The target was a eukaryotic UBC core domain-containing protein: MSACAVKRLAAELRGVERDPPPYITPRPLPSDILKWYFVIRGPKDTPYETGIYMGKLVFPEDYPFKPPAIYMCTPNGRFRTNVKLCLSMSDFHPETWNPVWSVSAVLTGLLSFMVGTEDTFGSIGTSEFEKIKMAKVWPIK

The starting binder was an antibody Fv: VH: QVQLQQSGADLVRPGASVKLSCTASGFTISGFGIHWVKQRPEQGLEWIGRINLRVGSIKYAPKFQDKATLTADTSSNTAYLQLSSLTSEDTAVYYCGRIGFFGSWGQGTTLTVSS VL: DIVMTQSQKLMSTSVGDRVSITCKASQIVSFVLAWYQQKPGQSPKPLIYLASRRHTGVPDRFTGSGSGTDFTLTINNVQSDDLADYFCLQDSQWPLTFGAGTKLELK

Predicted starting complex, target first:
């Protein structure tokens, strides 16, 4: 376990608490600061409105010099669940990683991919209607 | 360190075709959507389309579906915009780039279509 | 297609002023709106994404606001380096569409 990664993420947790990413509430596991969960509240005026979406970040021991892995856990119609997403701020693309990016910046980037038209590895094609349907089902479960 | 280097200015005749190139350094084009945009002084910026090799998806704006063809070559890390049946309306600066969080654009290629 | 309207084509200002550039979408685009800066002979430079988030290296005097259909780019304490064309872009729906631009120049 890297003391550098633990110190950096502890500082980033305080930063996220002061200035959280839009629509997203991240939190570390109490027992392992290298693993974080986040909850996305479906933004207004998107197919995700009313939905609640959970995902996770898995940080390497040499964070911030290497990027985290990013996963979506809740069905959402935009990303495949429980597989690593191929985002340029994730461990699929370490060559484009910027060590100064915070957890808040990474999650804001994920939100940009979610609500925008851009596709990446791990994205799926569903209709707007199917996304709306998924958004309504998940708050019950 | 991230750069998109576009091909140089070109002068072509009406009716011809041209293929403009966009070579990336500092990132792999197969990991991103590569967008193409046309700019004319009086008409502003127009989105032509996007190629995304990772998901095998190419999207075009309706007005460019019969004008533009987007391709890419992962071995040379280069994206291409081919324009066919050129007219004076195709005279413009053409940009390639990434949009959103990772936004970055090439320097542009000036295309002049003249008889 | 969603039409993005920037009602002001040209705005004259002085160094130190506060300027607001507007962009209106013909349909709801939520907050999926970007702002770009373009200087003569240069490619567009990303300023704002997701309506209000600054790209890396963009000074704090640039702020974006709005959602739905009405958006504003505000430049506080205008500097001479800020004199450029400014464009909005919606990325909510295909095809992507730009505003016609607003040129910011010195009085």

Binder residues are marked HC (heavy chain) or LC (light chain), and unmarked residues are the target's. Numbering is sequential along each chain, not by an antibody scheme. Nothing was measured in the lab: every structure and outcome here is a computed prediction.

The site centred on the target helix running from about Ser104 to Val115, together with the loops around it. The LC covered a hydrophobic patch formed by Tyr23, Pro43, Leu111 and Val115, and LC Asp91 hydrogen-bonded to Thr117. HC Phe101 and HC Phe102 lay against the surface around Trp101, while HC His35, HC Arg50 and HC Asn52 met the acidic loop carrying Glu118 and Asp119. Each step was made on the best design so far, the template.

The first step, HC Arg54Phe + LC Phe31Leu, was predicted to be very harmful. The arginine had rested on Cys86 and Phe121, and the LC phenylalanine had spanned the hydrophobic patch. The variant could not be placed reliably on the target, so there were no new contacts to read and no way to divide the blame.

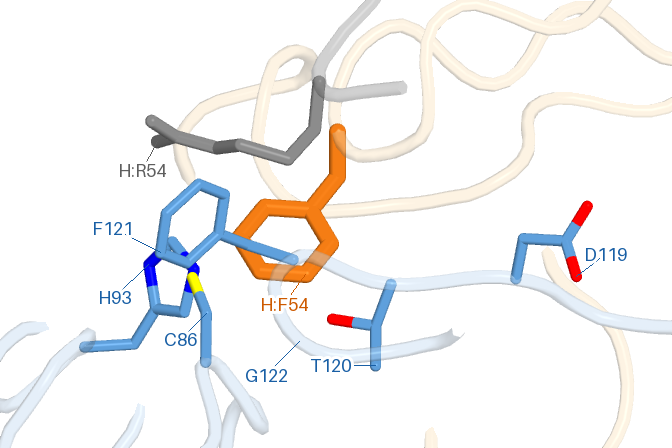
HC Arg54Phe laid onto the template's pose near target Cys86 and Phe121, with the old side chain gray, the new one orange and target residues blue. The close-ups each come from a single predicted structure, whose polar contacts are dashed; the description keeps to bonds found in a majority of the models.

LC Ser30Lys came out far behind in the prediction. This CDR-L1 serine had hydrogen-bonded to the Lys44 backbone and leaned on Asp45. A lysine might seem a natural partner for that aspartate, but no dependable complex emerged. The position probably needed a short side chain able to meet the backbone at close range.

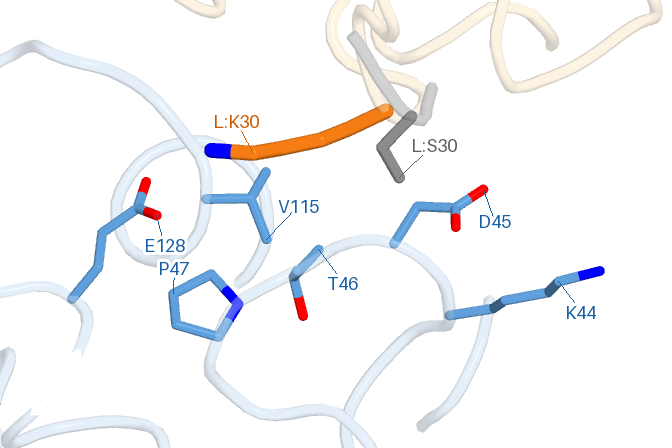
LC Ser30Lys beside target Lys44, Asp45 and Thr46.

LC Val32Ile was disfavored by the calculation. Both side chains touched Val115, so the extra carbon found no new partner. The contacts did not explain the loss, though slight crowding is possible.

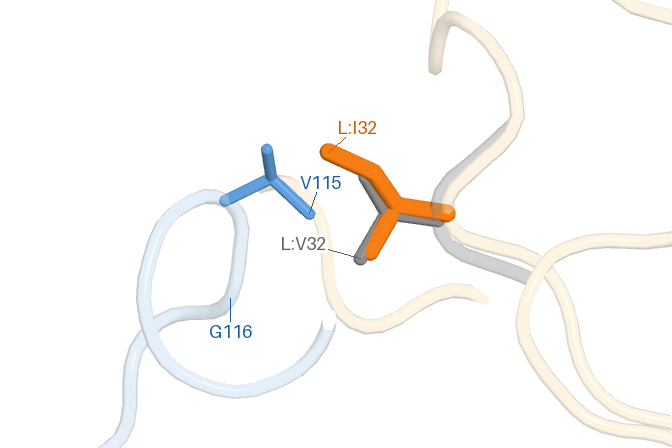
LC Val32Ile with target Val115 and Gly116.

Next, LC Phe31Tyr + LC Val32Gly was predicted to bind much worse, and its placement was uncertain. Tyrosine would bring a hydroxyl to the largely nonpolar patch, while glycine would remove the side chain that had met Val115 and loosen the loop. Either could have been responsible.

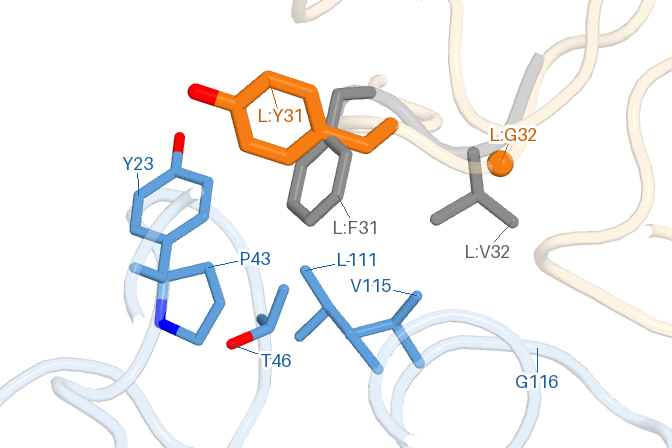
LC Phe31Tyr + LC Val32Gly laid onto the template's pose, with target Tyr23, Pro43, Leu111 and Val115.

HC Gly31Ala + LC Leu50Val was strongly disfavored by the calculation. The CDR-H1 glycine had only grazed Ser88 and His93, whereas the CDR-L2 leucine had lain on Leu111 and Ser112. Valine may have been too short to reach the helix, but with paired mutations and no trustworthy pose, that remained a guess.

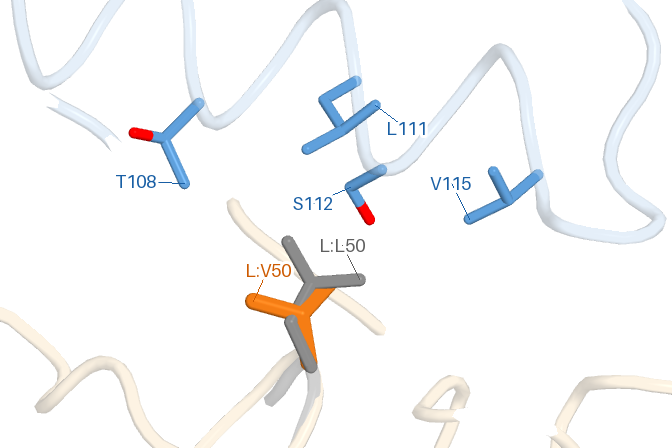
LC Leu50Val facing target Thr108, Leu111 and Ser112.

With HC Asn52Ser + LC Phe31Tyr, the design fell far behind in the prediction and had no settled pose. The CDR-H2 asparagine had hydrogen-bonded to Glu118 and the Asp119 backbone, a span that the shorter serine might not manage. Its effect could not be separated from the tyrosine's.

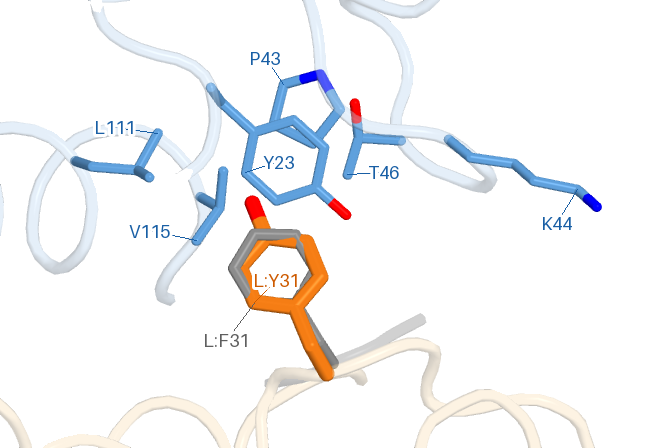
LC Phe31Tyr among target Tyr23, Pro43, Lys44, Leu111 and Val115.

HC Gly100Asn + LC Phe31Tyr was predicted to be very harmful as well. The CDR-H3 glycine had made only glancing contact with Ser112, and the model was too uncertain to show what an amide did in its place.

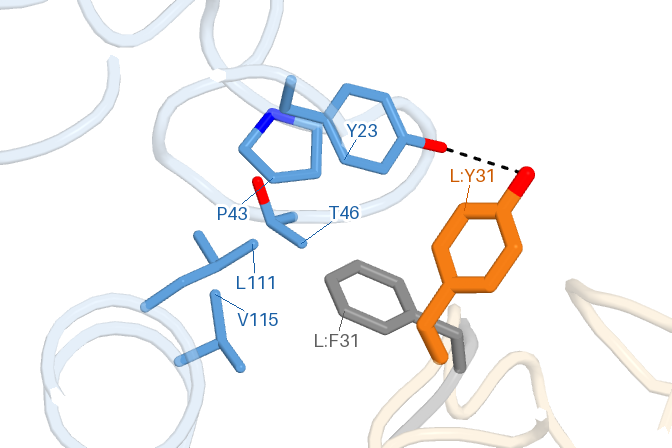
LC Phe31Tyr near target Tyr23, Pro43, Thr46, Leu111 and Val115.

HC Phe101Ile + LC Phe31Tyr was predicted to bind far worse, again without a credible complex. The HC ring had covered Trp101, Ala105 and Gly109, and such small helix residues leave a flat surface that may suit a ring better than a branched chain. LC Tyr31 had now lost with four different partners, which made it a suspect, although it was never tested alone. The starting design remained the template.

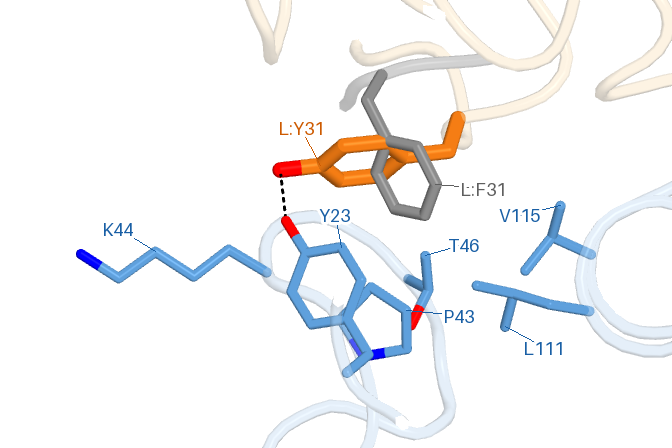
LC Phe31Tyr with target Tyr23, Pro43, Leu111 and Val115.

HC Gly100Gln + LC Phe31Met came out ahead in the prediction and became the template. The glutamine reached Glu118, giving a nearly idle position a packing role. The methionine kept Pro43, Leu111 and Val115, though not Tyr23 in this model; its flexible, nonpolar chain may have adapted to the patch in a way that branched leucine or bulky tyrosine could not. Elsewhere, HC Phe32 picked up His93 and LC Tyr49 gained a hydrogen bond to Thr108. Neither mutation could be credited alone.

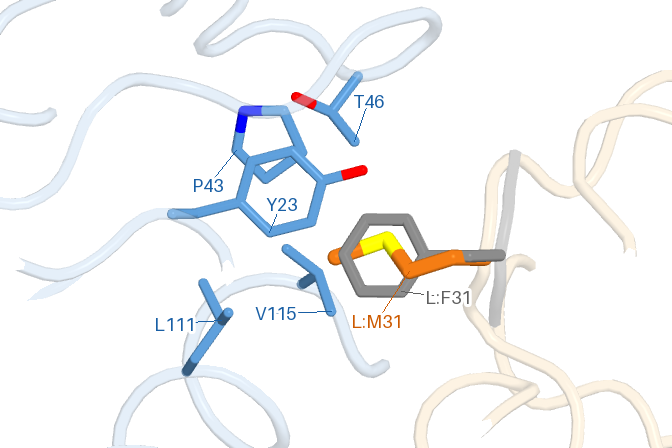
LC Phe31Met against target Tyr23, Pro43, Leu111 and Val115.

HC Gly26Arg + HC Leu53Pro was predicted to be helpful, and both were carried forward. HC position 26 merely brushed Glu95 before and after, and HC position 53 had no consistent target contact in either form. Around them, however, HC Phe27 settled on Thr96, the HC Gly31 backbone bonded to His93, and the HC Gly33 backbone recovered a hydrogen bond to Glu118 seen at the start. In exchange, Glu118 lost its salt bridge with HC Arg50 and its hydrogen bond with HC Asn52, and LC Trp94 left Thr117. The benefit was presumably indirect, through the shape of the loops.

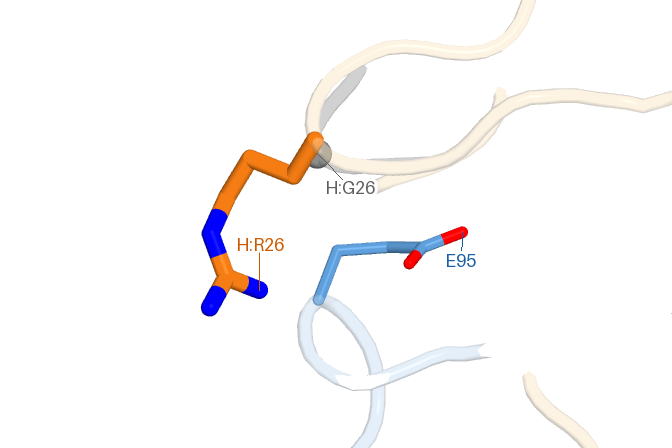
HC Gly26Arg near target Glu95.

HC Phe102Gly was favored by the calculation and joined the template. The ring had been in contact with Ser88, Met89 and Trp101, whereas glycine scarcely reached Trp101. Its neighbour HC Phe101 took over Met89. Two adjacent rings may have crowded CDR-H3, so that removing one let the other seat better.

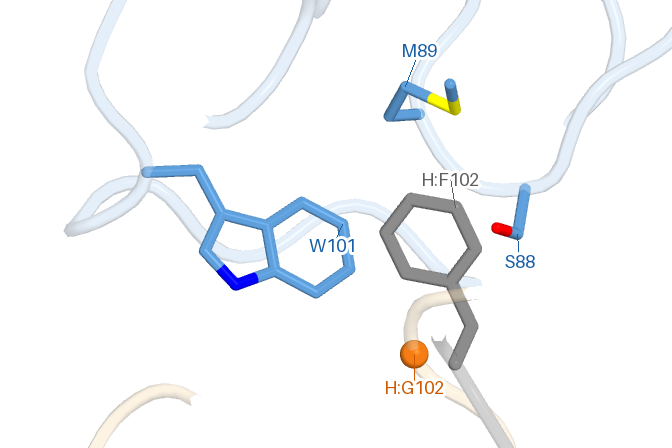
HC Phe102Gly with target Ser88, Met89 and Trp101.

HC Arg26Gly + LC Met31Gln was predicted to bind worse and was dropped. The reversion left the faint Glu95 contact as it was. The methionine had by now covered the whole hydrophobic patch, Tyr23 included, while glutamine kept only a light touch on Tyr23. A polar amide withdrawing from a nonpolar surface is the likelier cause, although the reversion may have contributed. A new hydrogen bond from HC Arg98 to Ser88 did not compensate.

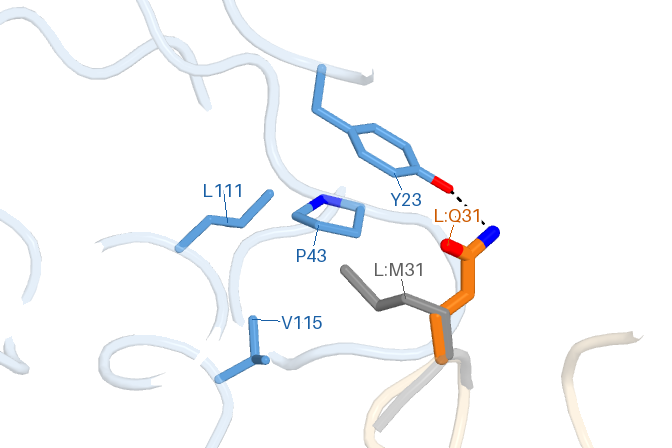
LC Met31Gln beside target Tyr23, Pro43, Leu111 and Val115.

HC Thr28Ser + HC Gly33Leu came out far behind in the prediction, with no reliable placement. The threonine had been marginal, just skimming Glu95, but the glycine's backbone had bonded directly to Glu118. A leucine there plausibly blocked that close approach, though the pair did not isolate it.

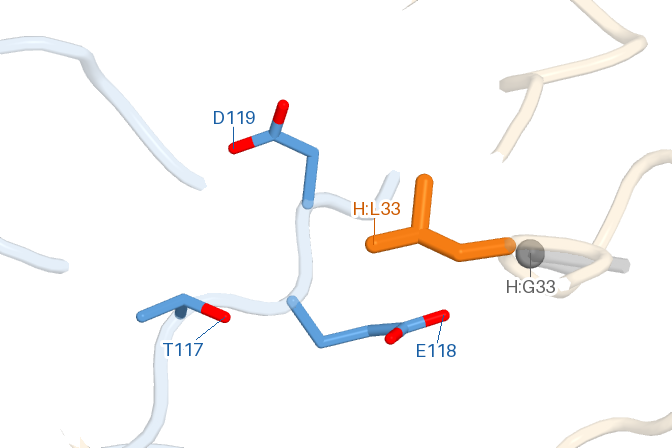
HC Gly33Leu laid onto the template's pose by target Thr117, Glu118 and Asp119.

HC Ser57Ile was predicted to be harmless but offered no clear gain, so the template kept serine. Isoleucine stayed against Asp119 while giving up the hydrogen bond to it, and HC Arg50 added packing against Thr117. Either the bond mattered little or the new packing offset its loss.

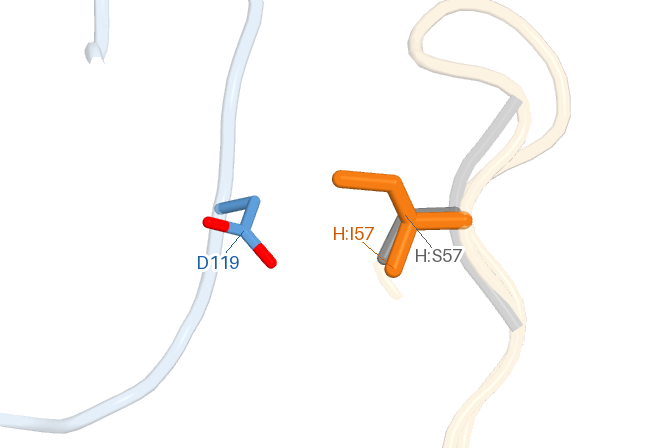
HC Ser57Ile next to target Asp119.

HC Phe32Leu came out about level in the prediction and was not adopted. Leucine held Ser88 and His93 but lost Thr96, while the HC Thr28 backbone gained a hydrogen bond to Glu95. An aromatic ring was apparently not essential here.

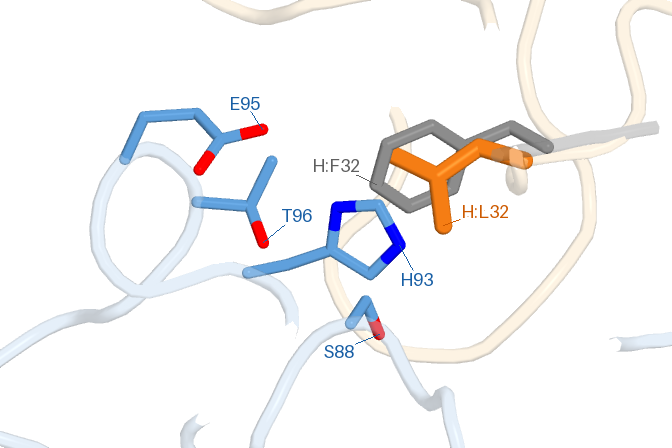
HC Phe32Leu with target Ser88, His93, Glu95 and Thr96.

The best design carried HC Gly26Arg + HC Leu53Pro + HC Gly100Gln + HC Phe102Gly + LC Phe31Met. It was predicted to bind far better than the start, with a confidently modelled interface.

Its sequence was: VH: QVQLQQSGADLVRPGASVKLSCTASRFTISGFGIHWVKQRPEQGLEWIGRINPRVGSIKYAPKFQDKATLTADTSSNTAYLQLSSLTSEDTAVYYCGRIQFGGSWGQGTTLTVSS VL: DIVMTQSQKLMSTSVGDRVSITCKASQIVSMVLAWYQQKPGQSPKPLIYLASRRHTGVPDRFTGSGSGTDFTLTINNVQSDDLADYFCLQDSQWPLTFGAGTKLELK

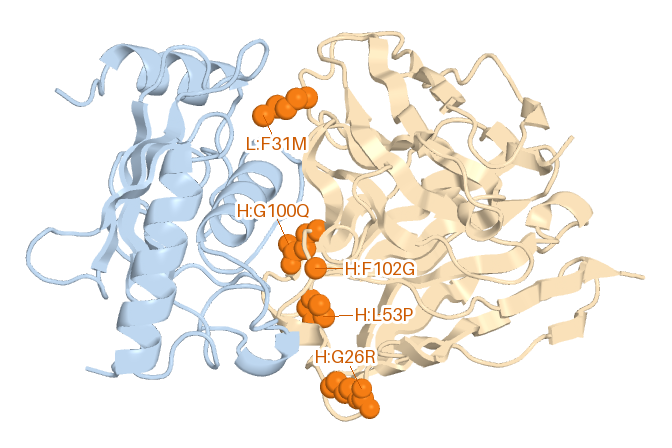
The whole final complex, with the target pale blue, the binder pale orange and the side chains that differ from the start as orange spheres.

Overall, the predictions favored nonpolar cover on both flanks of the target helix. On one flank, that meant methionine at LC 31 on the patch around Leu111 and Val115, supported by valine at LC 32, leucine at LC 50 and a small hydrogen-bonding serine at LC 30. On the other, it meant a ring at HC 101 over Met89, Trp101, Ala105 and Gly109, with glycine beside it at HC 102.

For the loop from Thr117 to Asp119, the favored design offered polar partners: HC His35, HC Arg50, HC Asn52, LC Asp91 and the backbone of HC Gly33, with HC Gln100 lying against Phe113 and Glu118. HC 32 tolerated leucine and HC 57 isoleucine.

The clearest things to avoid, according to the calculation, were lysine at LC 30 and isoleucine at LC 32. On the weaker evidence of paired mutations, it also disfavored tyrosine, glutamine or leucine at LC 31, bulk at HC 33, phenylalanine at HC 54, and smaller side chains at HC 52, HC 101 and LC 50.